Interviewer: The target is sulfite reductase from Shewanella, with this sequence: MMKMRVIAVIAAGLFSVATQAADGEAIYNKSCMFCHASGVGGAPRAHDEAAWKSLMDKGMPSLLQAVKEGKGNMPPKAMCSSCSDDDYKASIEFMAKKKAK

The starting minibinder is: QTFWELNKEEFDELLRWVIRRRNKYQRLVDEGKASARDRRELRRAQKMLRDFKRVFQDLLREHPDEPALREVYERYLQ

Folding the sequences together gives this model.
Amino acid sequence: MMKMRVIAVIAAGLFSVATQAADGEAIYNKSCMFCHASGVGGAPRAHDEAAWKSLMDKGMPSLLQAVKEGKGNMPPKAMCSSCSDDDYKASIEFMAKKKAK
Amino acid sequence: QTFWELNKEEFDELLRWVIRRRNKYQRLVDEGKASARDRRELRRAQKMLRDFKRVFQDLLREHPDEPALREVYERYLQ
């Protein structure tokens, strides 16, 4: 079973792209939401503009390193062994942006 | 098939990981071998399980007809 089946279960519409572009919302829903939606274990909440501005000021390379190595209550690789750096970047960007409403 | 049913196995794996961490640090404490950092990590794992318990209680209140949520709660978080 390919670990990229999460990408094949696409929350966004169907596209004929040979490689599914990194889908930050899909990666978030699969691997990040369980902690980041409600702040479990002190996780910075998705779309909390002030928290994510502070995190983004550290720079994407630093954030990528933290998710891949794990930090505190965040497991290594966010329990996503099939995620690429582009997947993590897309999910971080999804969580950092302000929710429309 | 609901989002919770599609992701139940990943959620099971995450909760097992947290429980294994809690048990690892609890064992060090029980054996008298825990450092100050080990005791801190135990408290972090215990807090994560308490936080998940609260989140799942809220989710079950909002989605009372979702057996995947109830099964995870009953297995790991009661």

Designer: All structures and binding effects discussed here are predicted by computation, and none is measured in a laboratory.

Interviewer: The first trial is L14->F, in the binder's first helix. What happens?

Designer: The modelled interaction gets weaker, so leucine stays. Neither version is placed reliably on the target, which leaves no contacts to compare. A rigid aromatic ring may fit less well than the smaller leucine.

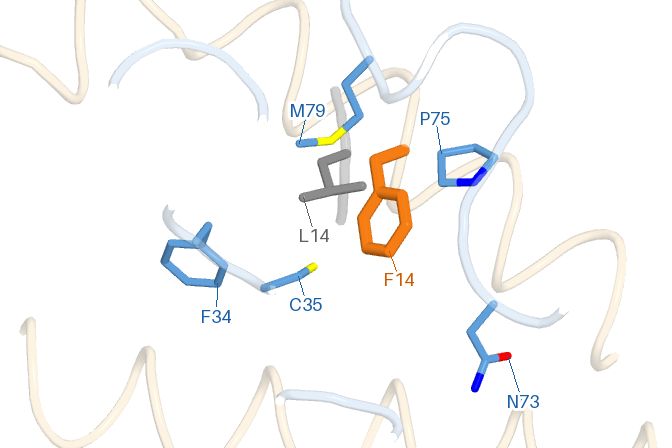
Binder L14->F near target F34, C35 and P75, with the old side chain gray, the new one orange and target residues blue. Here and below, any dashes link polar atoms that lie close in one sampled model; a bond that most other predictions lack is treated as absent in the text.

Interviewer: What about E13->K, next door?

Designer: Predicted binding is essentially unchanged, and the replacement is not kept. The binder's placement remains uncertain, but tolerance of a charge reversal suggests that charge here matters little.

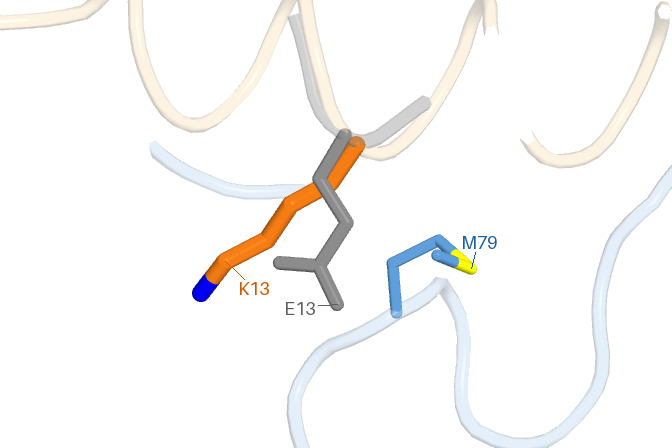
Binder E13->K, with target M79.

Interviewer: And D51->N, in the binder's second helix?

Designer: That weakens the modelled interaction. Asparagine has roughly the shape of aspartate without its negative charge, so the carboxylate may matter, although neither design has a dependable pose to show how.

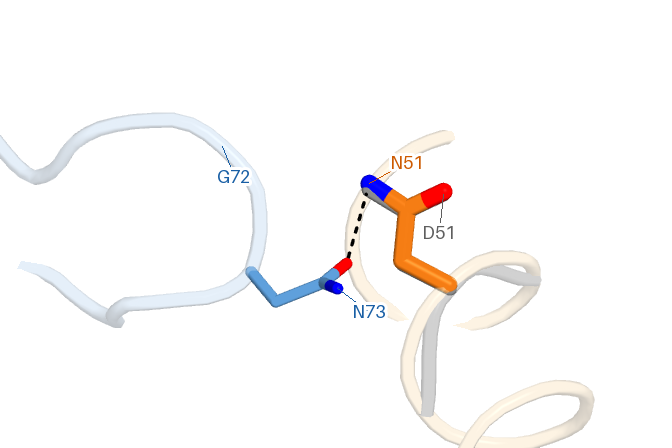
Binder D51->N near target G72 and N73, with the old binder laid onto the new pose.

Interviewer: How does E13->L fare in the first helix?

Designer: The computed interaction holds about steady, again without a trustworthy pose. Acidic, basic and hydrophobic side chains all perform similarly here, and glutamate stays.

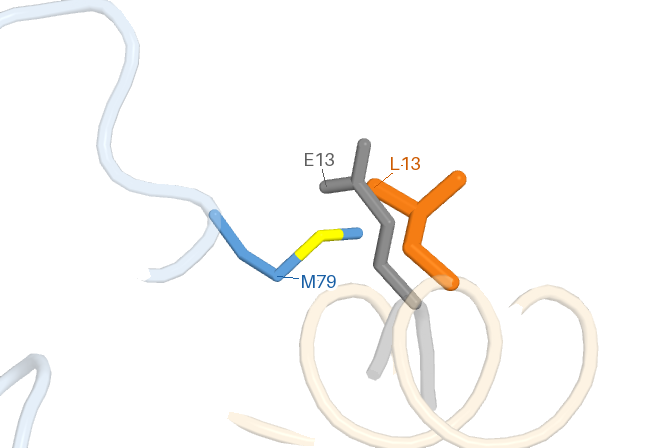
Binder E13->L, with target M79.

Interviewer: What does A36->P do in the second helix?

Designer: It makes no real difference to predicted binding, so alanine remains. Proline often disrupts helices but can be tolerated near their beginnings, which may apply here. There are no reliable contacts for either version.

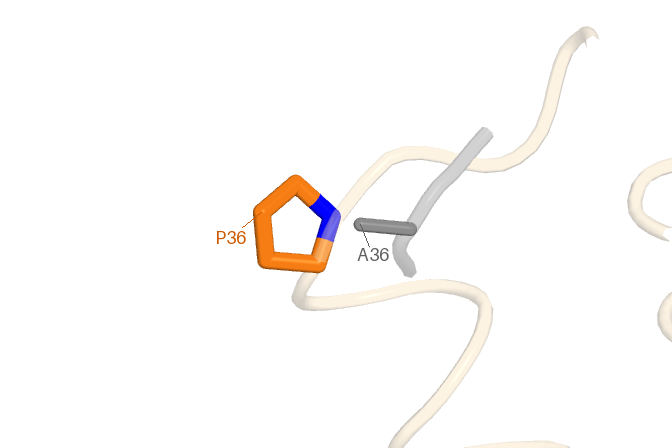
Binder A36->P, with no target residue close enough to be drawn.

Interviewer: What comes of R21->N, in the first helix?

Designer: A weaker modelled interaction. A long, positive side chain becomes a short, neutral amide. Lost reach or charge could be responsible, but the docking is too uncertain to tell.

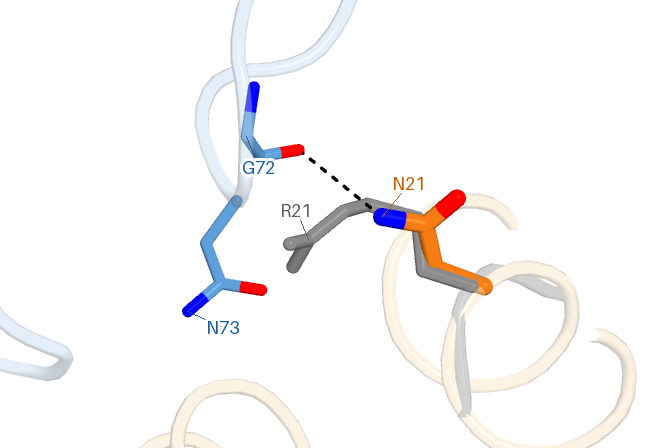
Binder R21->N near target G72 and N73, with the old binder overlaid on the new pose.

Interviewer: And R21->M, at the same position?

Designer: The predicted interaction weakens here too, and the pose stays unresolved. Methionine is long and flexible, so length alone seems insufficient. Both replacements remove arginine's charged, hydrogen-bonding tip, which may be what this position needs.

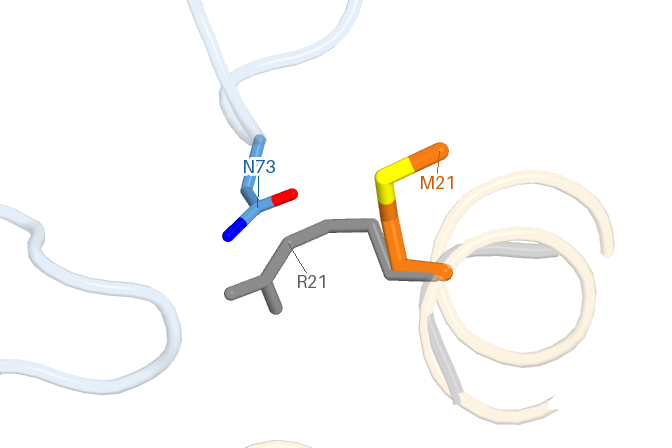
Binder R21->M near target N73, with the old binder overlaid on the new pose.

Interviewer: What happens with M48->V, in the second helix?

Designer: Modelled binding stays about level. Valine packs against target N73, whereas the methionine version has no settled placement. That contact brings no evident advantage, and the starting design remains the current lead.

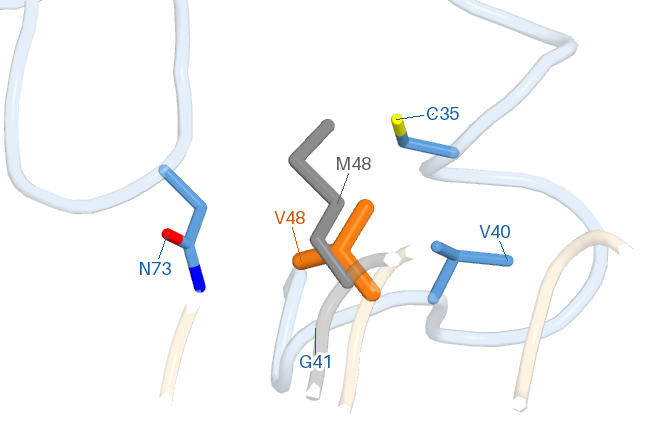
Binder M48->V, with target C35, V40, G41 and N73.

Interviewer: How about W17->R, in the first helix?

Designer: The interaction is predicted to get weaker. A broad aromatic surface gives way to a flexible, charged chain that is costly to bury. Poorer packing is plausible, though neither pose is firm enough to confirm it.

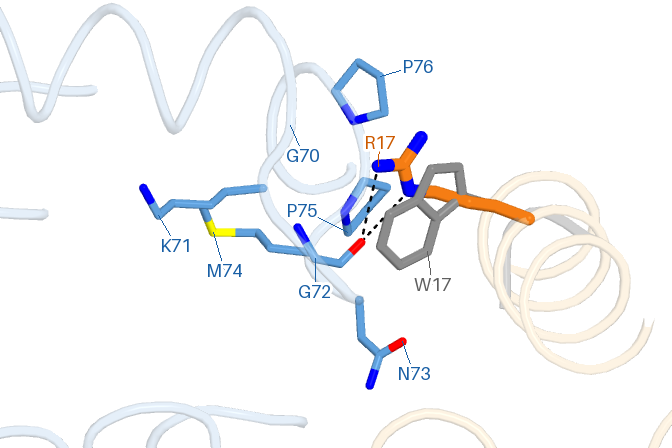
Binder W17->R near target N73, M74, P75 and P76, with the old binder laid onto the new pose.

Interviewer: What does W17->I give?

Designer: Weaker computed binding than the current lead, with placement still unclear. Isoleucine is hydrophobic but small and branched, so being nonpolar is apparently not enough.

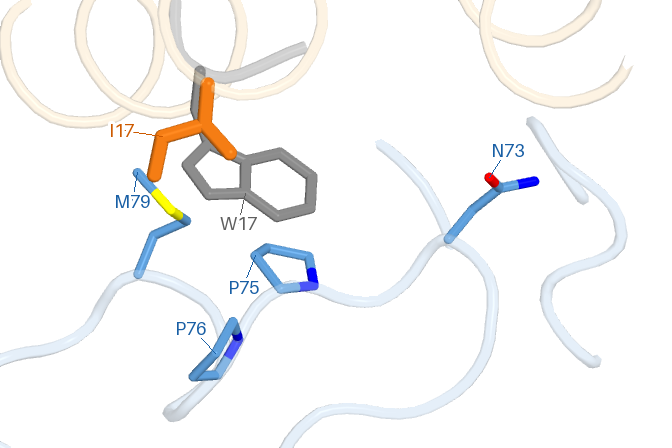
Binder W17->I, with target N73, P75, P76 and M79.

Interviewer: And W17->M?

Designer: Once more the modelled interaction weakens, and there are no dependable contacts to read. All three replacements lack tryptophan's large, flat ring system, which suggests that its shape matters. Tryptophan stays.

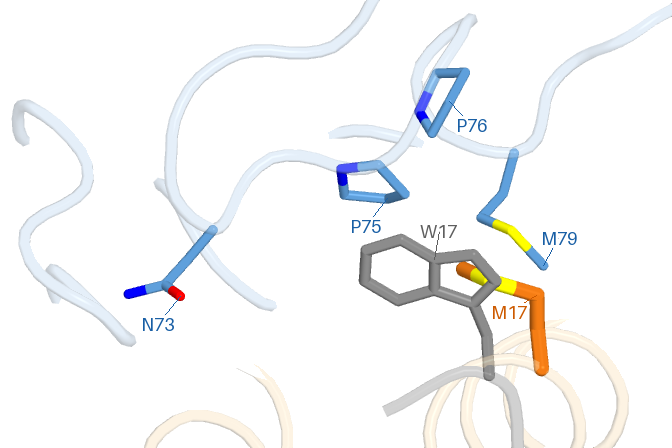
Binder W17->M, with target N73, P75, P76 and M79.

Interviewer: What is the effect of F52->H, in the second helix?

Designer: Predicted binding gets weaker, so phenylalanine is retained. Histidine keeps a ring but is smaller and more polar. A preference for a hydrophobic ring is an inference from chemistry alone, since both poses are uncertain.

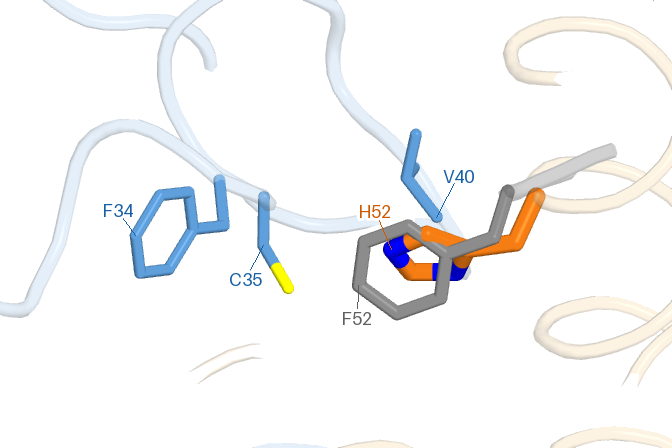
Binder F52->H, with target F34, C35 and V40.

Interviewer: How does M48->Q fare in that helix?

Designer: The modelled interaction gets stronger, and this becomes the current lead. With methionine the binder has no reliable placement. Glutamine packs against target G41 and N73 and forms a hydrogen bond to the N73 backbone. Loops often leave backbone groups available to a polar partner. Valine also touches N73 without any gain, so the amide's hydrogen bond is a likely reason for the difference.

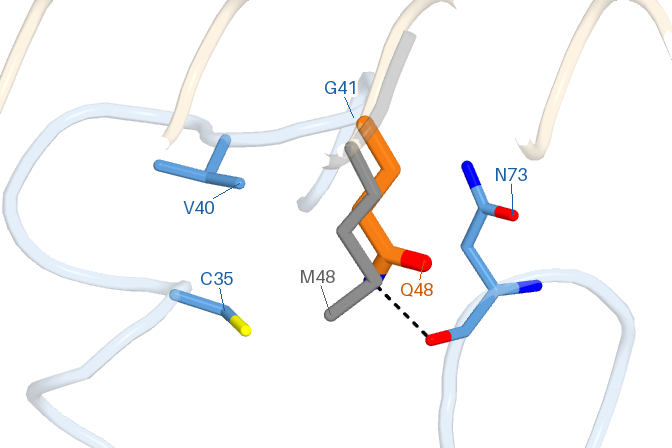
Binder M48->Q, with target C35, V40, G41 and N73.

Interviewer: With Q48 in place, what about D51->Q, a helical turn away?

Designer: The predicted interaction becomes far weaker, and aspartate stays. In the current lead, binder D51 rests against target V40 and hydrogen-bonds to the backbone of G41. With glutamine, the binder no longer has a well-defined pose. Asparagine and glutamine differ in length, yet both lose ground, suggesting that this loop favors a carboxylate, a good acceptor for backbone NH groups.

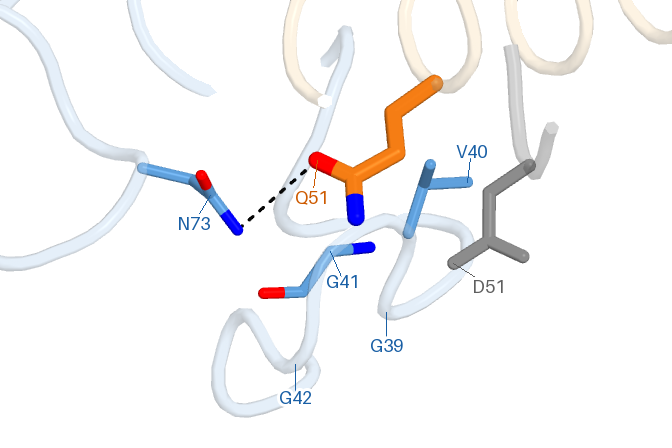
Binder D51->Q, with target G39, V40, G41, G42 and N73.

Interviewer: What does F11->M do in the first helix?

Designer: It makes the modelled interaction far stronger, and it joins Q48 in the current lead. Both side chains pack against F34 in a target helix, while binder E13 loses its contact with target M79. Those contacts do not explain so large a gain. Flexible methionine may simply fit around the target's ring better than a second rigid ring does.

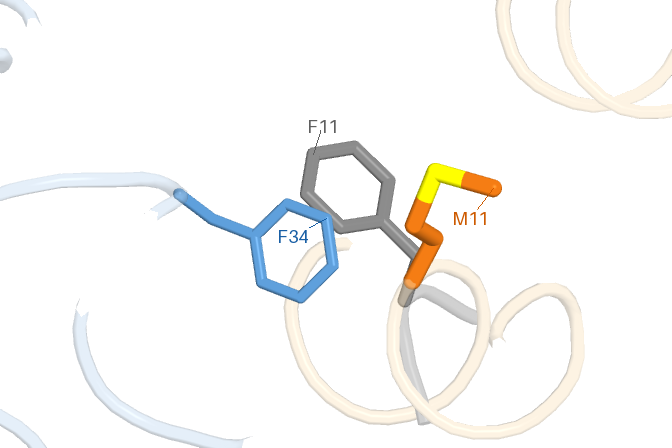
Binder F11->M, with target F34.

Interviewer: And N7->R, a turn earlier in that helix?

Designer: Computed binding strengthens, and the replacement is carried forward. Asparagine only grazes target K30 and F34, whereas arginine packs against both. Its longer chain probably supplies the reach, since charge attraction cannot explain pairing with a lysine. Binder W4 also gains contact with target M33, and binder E10 with target F34, so the benefit may be spread along the helix.

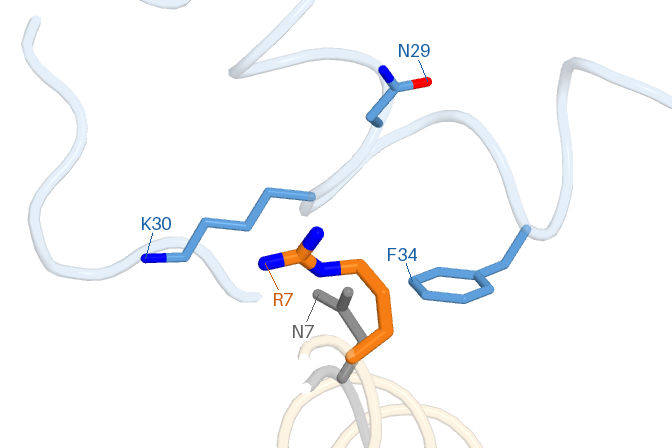
Binder N7->R, with target N29, K30 and F34.

Interviewer: Which design ranks best overall?

Designer: The one combining M48->Q, F11->M and N7->R. Its modelled interaction is far stronger than that of the starting design, and its interface is predicted with confidence. Its sequence is: QTFWELRKEEMDELLRWVIRRRNKYQRLVDEGKASARDRRELRRAQKQLRDFKRVFQDLLREHPDEPALREVYERYLQ

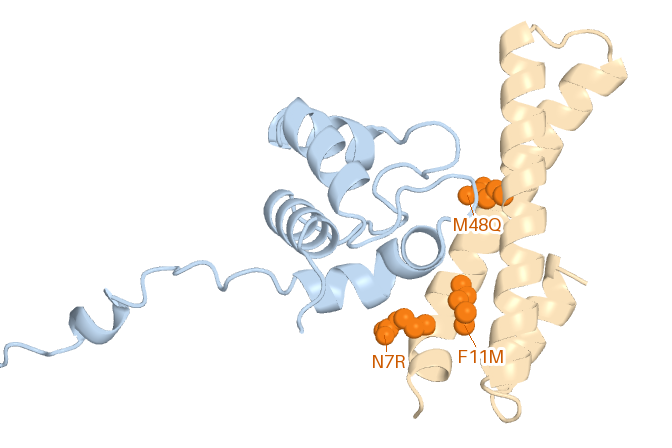
The whole final complex, with the target pale blue, the binder pale orange and side chains that differ from the start as orange spheres.

Interviewer: What does this target want from a binder?

Designer: The predictions favor close packing around the target's helical F34, together with hydrogen bonds to its loops. Binder R7, E10, M11, L14 and F52 all meet F34. R7 and E10 also lie against target K30, F52 reaches target C35 and V40, and binder F3 and W4 cover target M33. The preferred side chains are long at binder position 7, flexible and nonpolar at 11, aliphatic at 14, and a hydrophobic ring at 52. Position 17 favors tryptophan, which spreads across target N73, M74, P75, P76 and M79.

On the polar side, the models favor arginine at binder position 21, hydrogen-bonding to target N73 and the G72 backbone, glutamine at 48 for the target's N73 backbone, and aspartate at 51 for its G41 backbone. The backbone of binder R44 also hydrogen-bonds to target N73. Binder positions 13 and 36 tolerate the replacements tried in the starting design.

The predictions argue against phenylalanine at binder position 11 or 14, histidine at 52, giving up the broad ring at 17 or the arginine at 21, and exchanging the carboxylate at 51 for a neutral amide.